Client: My target is a DUF5666 domain-containing protein from a Vulcanimicrobiota bacterium, possibly just one domain of it, and my binder is a nanobody.

Target sequence: MFSSIVRPSLGALFLAATLAPGLASASTVSASLVPDGTYVVQVEAVKDAQHALVLLPNGMETPLTATGSASFAKVKPHQQLRVSIIAGKTPVLAVTRR

Starting nanobody: EVQLVESGGGLVQAGGSLRLSCAASGSTSSILLQRWYRQAPGKQRELVASISSNGWIYYVDSVKGRFTISRDNAENTLYLQMNSLKPEDTAVYYCWDRLADKGLVDYWGQGTQVTVSS

Modelled complex:
Amino acid sequence: MFSSIVRPSLGALFLAATLAPGLASASTVSASLVPDGTYVVQVEAVKDAQHALVLLPNGMETPLTATGSASFAKVKPHQQLRVSIIAGKTPVLAVTRR
Amino acid sequence: EVQLVESGGGLVQAGGSLRLSCAASGSTSSILLQRWYRQAPGKQRELVASISSNGWIYYVDSVKGRFTISRDNAENTLYLQMNSLKPEDTAVYYCWDRLADKGLVDYWGQGTQVTVSS
């Protein structure tokens, strides 16, 4: 309910704004803003074979989009992955030990 | 189906210490991520510290070296040890749990007030 205290969205005069659950902080970062590289991440949710939400070691979360031969189809929450992030996409991923 | 209850807040002088606790009850077996947030008057709620199910710990820069997040899985309790407290640490502190239960479900505690006087 504290999200209803957030007045910055009131610039839209027509809004009966309902703040979404989870509007708690700016702890989510677009994958396009993550520098290209290889990362170890923890899976939070898998939407489908191409999309998953992961936790980065710096406490930030990022949605990943699998491309090429990479797939989240056999990935589950709690698992740790090694992923590549290149221009905001994940062309390579592998489940690590867990 | 998870209930979170914070305790340990109070009034303390600058330089002092407090230990916050967050007791969880209910179905906690699918916890992915636990965090402490805080909200100072007139400010948005901000992340303070987090601990993931695989043991990754993160602190925001303003508390690093002073605060320690930990958990006791046997007691289903999350802790925040706060040392070297400053007036700018004054806020309502909230615990937060994220569970993987047919998607992501987030639970918040009610908050505990921490007031640091100079």

What does the site look like?

Consultant: It is mostly strands and nearby loops, with polar target residues Q42, H78 and Q80, acidic E44 and E61, and nonpolar V40, V41 and L55. Numbering runs sequentially along each chain, without an antibody scheme. Every structure and binding effect here is inferred by computation, not observed.

Client: For the first trial, should I expect L32->D/S53->N to leave binding intact, or change it?

Consultant: Change it, much for the worse, by prediction. In CDR1, L32 rests against target E44 and H78, while S53 in CDR2 hydrogen-bonds to target Q42 and H78. The variant has no reliable placement. Aspartate may repel E44, but the two mutations can't be judged separately.

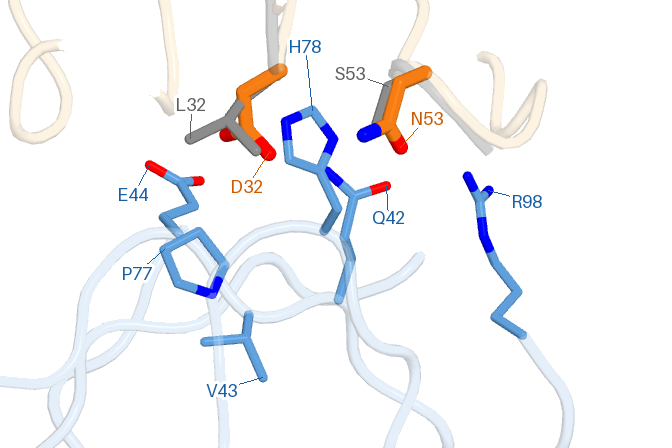
L32->D/S53->N laid onto the earlier pose near target Q42, E44 and H78, with old side chains gray, new ones orange and target residues blue. The close-ups each come from a single predicted structure, whose polar contacts are dashed; the text goes by what most predictions agree on, which may be fewer bonds.

Client: I need something at least as good as the best design so far. Does L33->F clear that bar?

Consultant: No, it is predicted to fall far short. CDR1's L33 makes a nonpolar contact with target L55, and with phenylalanine no dependable complex emerges. The rigid ring may be too bulky there.

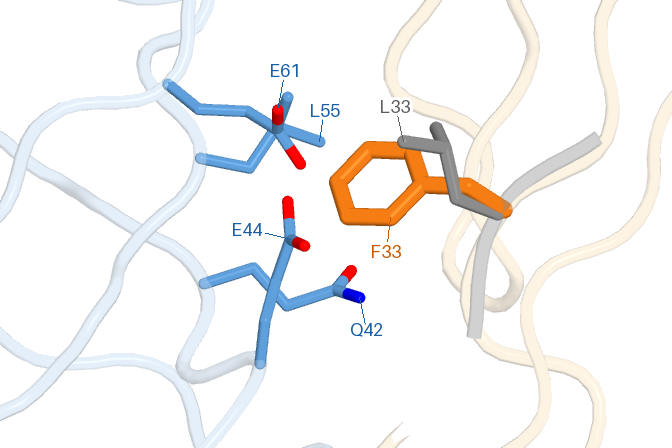
L33->F laid onto the earlier pose, near target E44, L55 and E61.

Client: Is S53->Q bad news for binding?

Consultant: Yes, predicted binding suffers badly. Serine's hydrogen bonds to target Q42 and H78 give way to an uncertain pose. Glutamine is polar too, but probably too long for that spacing.

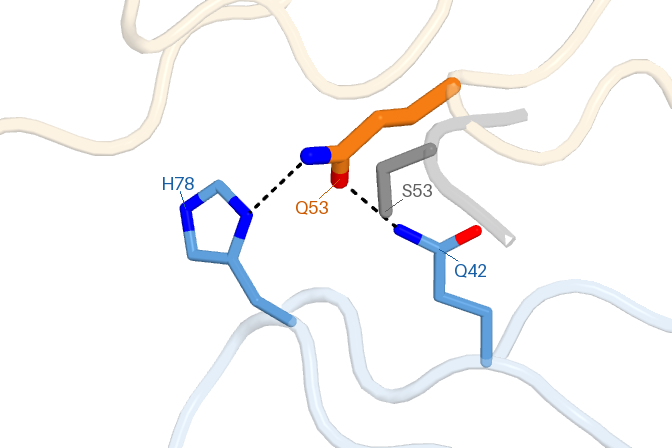
S53->Q beside target Q42 and H78.

Client: N54->S/R98->K: good idea or bad idea?

Consultant: Bad idea; expected binding drops sharply. N54 in CDR2 hydrogen-bonds to target Q42 and Q80, and R98 in CDR3 forms salt bridges with target E44 and E61. The variant finds no convincing position. Both replacements are shorter and may not reach their partners, though either could be responsible.

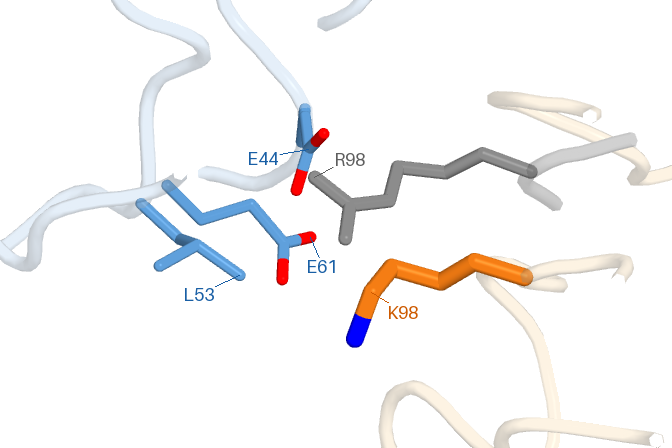
R98->K near target E44, L53 and E61.

Client: How is binding affected by I31->V?

Consultant: It isn't, really, in the prediction. Either side chain at this CDR1 position only grazes target H78, so one carbon seems to matter little, although the pose moves. The starting design remains the best so far.

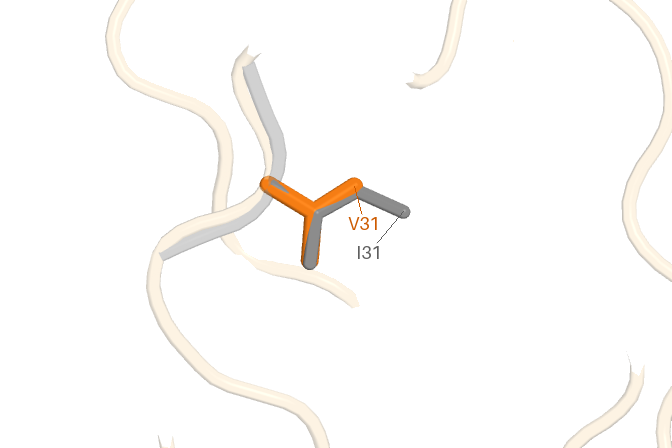
I31->V with the old binder laid onto the new pose, and no target residue close enough to draw.

Client: Should I expect N54->L to preserve binding, or change it?

Consultant: Change it, for the better, as modelled. Asparagine's hydrogen bonds to target Q42 and Q80 disappear, and leucine nestles against both residues instead. Glutamines offer carbon surface as well as polar tips, and covering it may be worth more than those bonds. This becomes the best design so far.

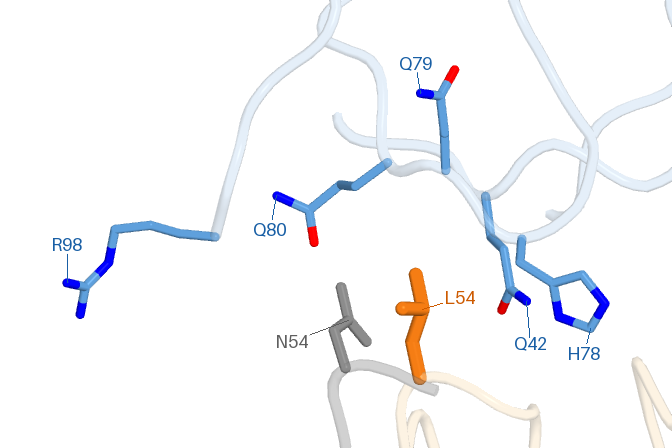
N54->L beside target Q42, H78, Q79 and Q80.

Client: Does L54->G at least match that design?

Consultant: No, its predicted binding is far weaker. Glycine removes the side chain lying against target Q42 and Q80, and the binder's placement becomes doubtful. It may also loosen CDR2.

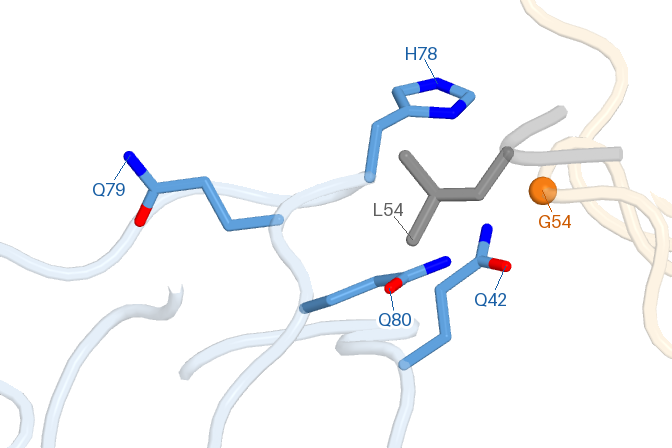
L54->G near target Q42 and Q80.

Client: Does S30->N/D101->S spell trouble?

Consultant: No, good news: computed binding rises. Position 30 in CDR1 only brushes target H78 before and after, and position 101 in CDR3 has no lasting target contact either way. The contacts don't explain the gain, and neither mutation can take the credit alone. Both join L54 in the best design so far.

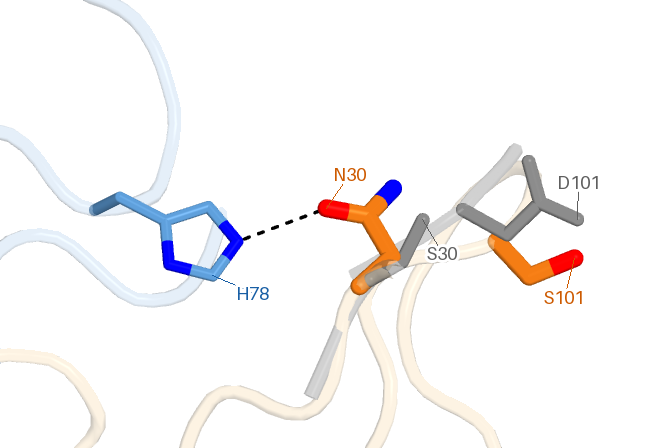
S30->N/D101->S, with target H78 drawn.

Client: Is S52->D/L104->I a good idea or a bad one?

Consultant: A bad one; predicted binding falls steeply. S52 in CDR2 hydrogen-bonds to target Q42, and L104 in CDR3 lies against target E44 and A45. The variant has no trustworthy pose. A partly buried charge or isoleucine's different branching could be at fault.

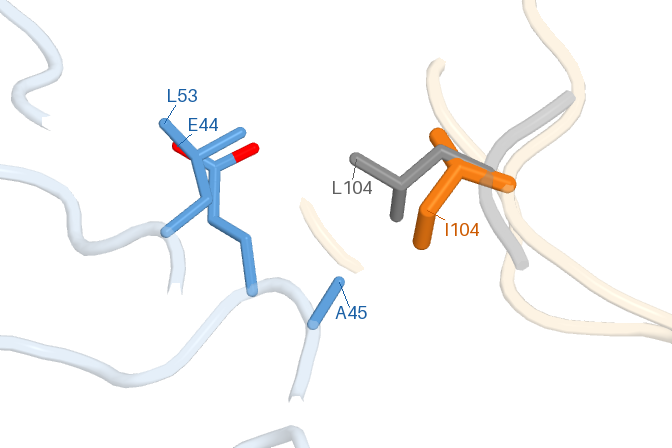
L104->I laid onto the earlier pose, near target E44, A45 and L53.

Client: How does L32->N affect binding?

Consultant: Very negatively, the prediction says. Leucine now sits against target E44, P77 and H78. Asparagine gives up P77 but hydrogen-bonds to target Q42, E44, H78 and the V43 backbone. Meanwhile, binder R98 loses its salt bridge to E44, and binder W56 loses contact with target L56. The new bonds apparently don't repay those losses and the cost of taking an amide out of water.

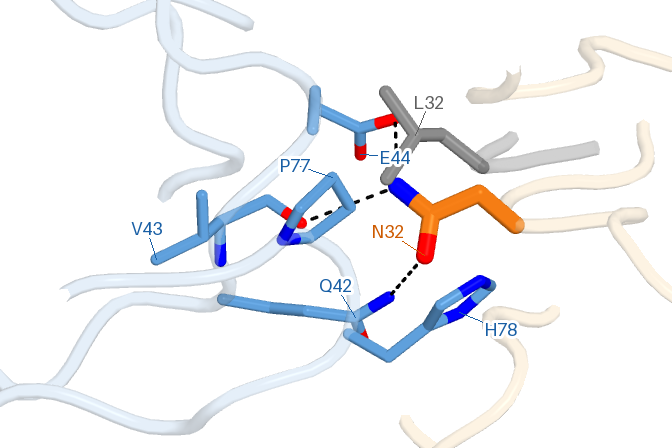
L32->N among target Q42, V43, E44, P77 and H78.

Client: Would L54->A leave binding intact, or change it?

Consultant: Change it, with a large predicted loss. Leucine's packing against target Q42 and Q80 is replaced by a backbone hydrogen bond to Q42. The binder moves, its L32 gaining a backbone bond to Q42 and its W108 meeting target L23. As with glycine, too little side chain seems to remain.

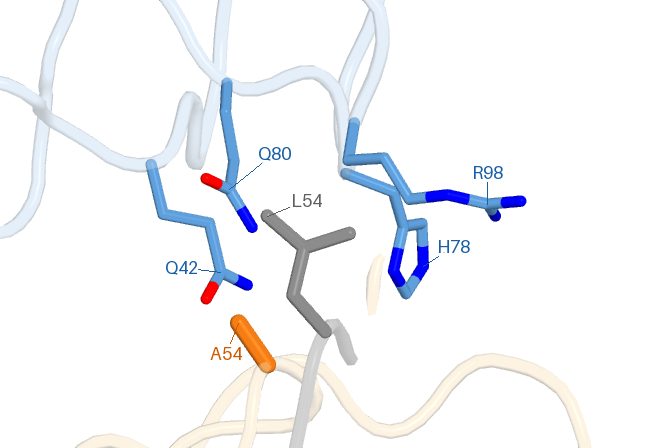
L54->A near target Q42, H78 and Q80.

Client: Does L33->V measure up to the best design so far?

Consultant: No, it is expected to fall short. Leucine leans on target L55, whereas valine only skims L55 and E44, in an altered pose. It is probably too short.

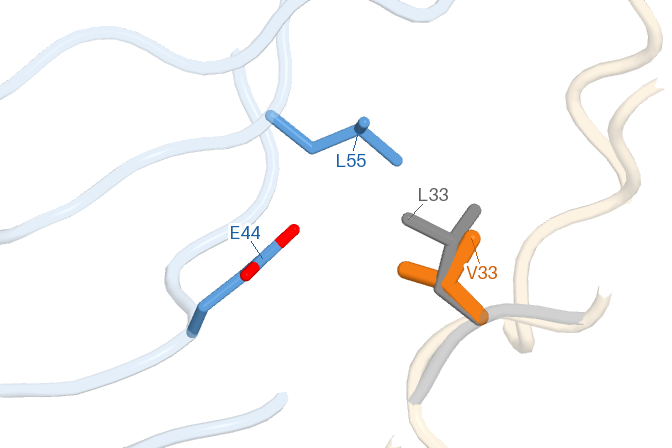
L33->V near target E44 and L55, with the old binder laid onto the new pose.

Client: Is A100->G bad news?

Consultant: Yes, modelled binding suffers. A100 in CDR3 touches target P77, and glycine keeps no steady contact. As the pose changes, binder L104 leaves target E44, though binder L32 gains a backbone bond to target Q42. Alanine's methyl may help seat the loop.

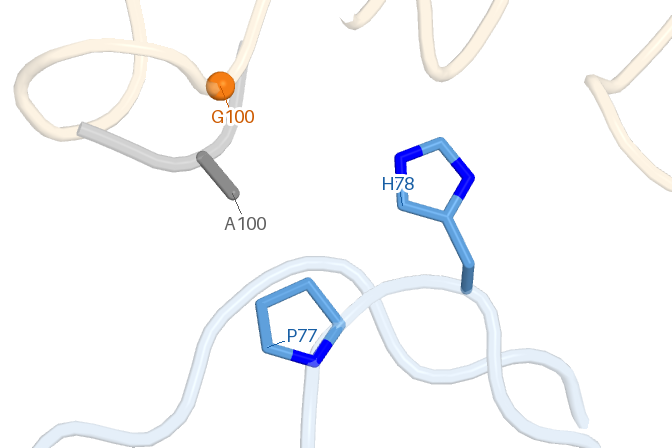
A100->G near target P77 and H78.

Client: And A100->V, good idea or bad?

Consultant: Good idea; predicted affinity rises. Valine keeps alanine's contact with target P77 and probably covers more of its nonpolar ring, consistent with the loss on glycine. V100 is carried into the best design so far.

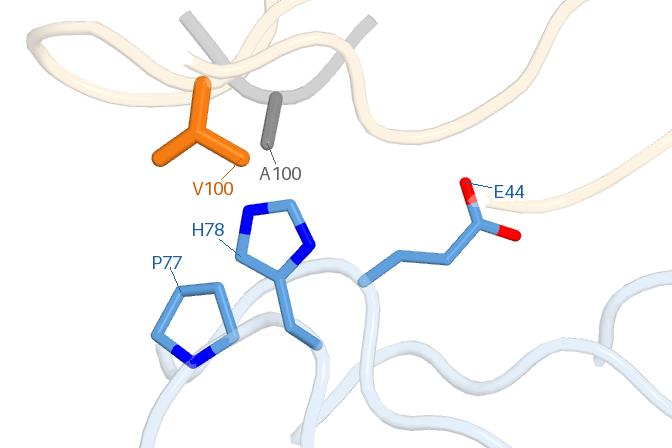
A100->V near target E44, P77 and H78.

Client: What does L33->M do to binding?

Consultant: It lowers predicted binding. Methionine still meets target L55, but the binder settles differently. Given phenylalanine and valine as well, this spot seems to need leucine's shape, beyond mere hydrophobicity.

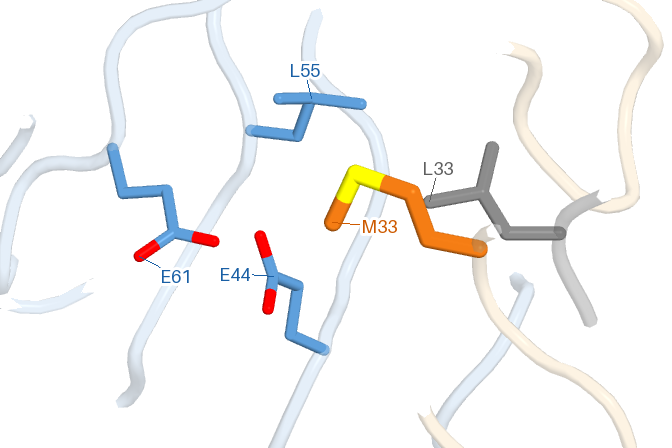
L33->M near target E44, L55 and E61.

Client: Should I expect L54->F to keep binding intact, or change it?

Consultant: Change it, greatly for the worse, by prediction. Phenylalanine keeps leucine's contacts with target Q42 and Q80 and adds H78 and Q79. But the pose is displaced: binder L32 gains a backbone bond to Q42, while binder S53 and N30, which by now also hydrogen-bonds to H78, both lose that partner. The ring may crowd its neighbors out.

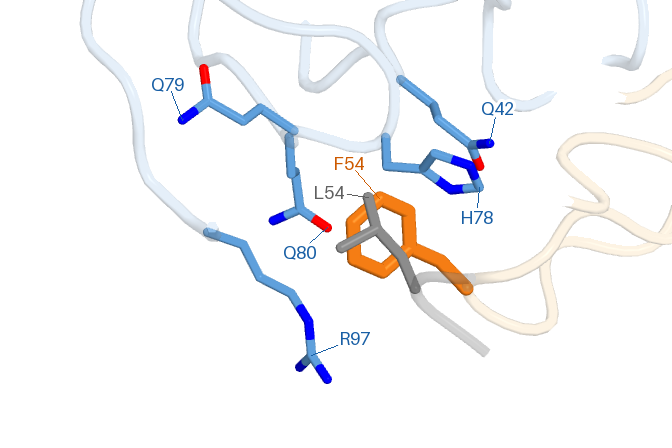
L54->F beside target Q42, H78, Q79 and Q80.

Client: Which design is best overall?

Consultant: The one carrying S30->N/N54->L/A100->V/D101->S. It is predicted to bind far better than the start, with a confidently modelled interface.

Final nanobody: EVQLVESGGGLVQAGGSLRLSCAASGSTSNILLQRWYRQAPGKQRELVASISSLGWIYYVDSVKGRFTISRDNAENTLYLQMNSLKPEDTAVYYCWDRLVSKGLVDYWGQGTQVTVSS

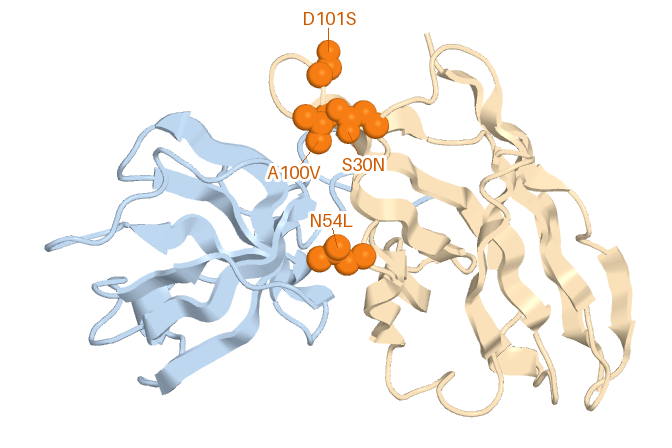
The final complex, with the target pale blue, the binder pale orange and side chains that differ from the start as orange spheres.

Client: So what does this target want from a binder?

Consultant: The predictions favor closely fitted nonpolar side chains: L32 against target E44 and H78, L33 against target L55, L54 against target Q42 and Q80, and V100 against target P77. They also favor a short polar S53, bonding to target Q42 and H78.

Other binder contacts persist without being tested alone. W56 spreads across target V40, V41, Q42, L55, P57 and Q80, Y58 covers target N58 and G59, and L104 meets target E44 and A45. S52 bonds to target Q42 and N30 to target H78, while positive R35 pairs with target E61, and R98 with both E44 and E61.

The predictions argue against rings or smaller side chains at binder positions 33 and 54, methionine at 33, asparagine at 32, glutamine at 53 and glycine at 100. Extra contacts appear to be a poor trade when they cost established ones.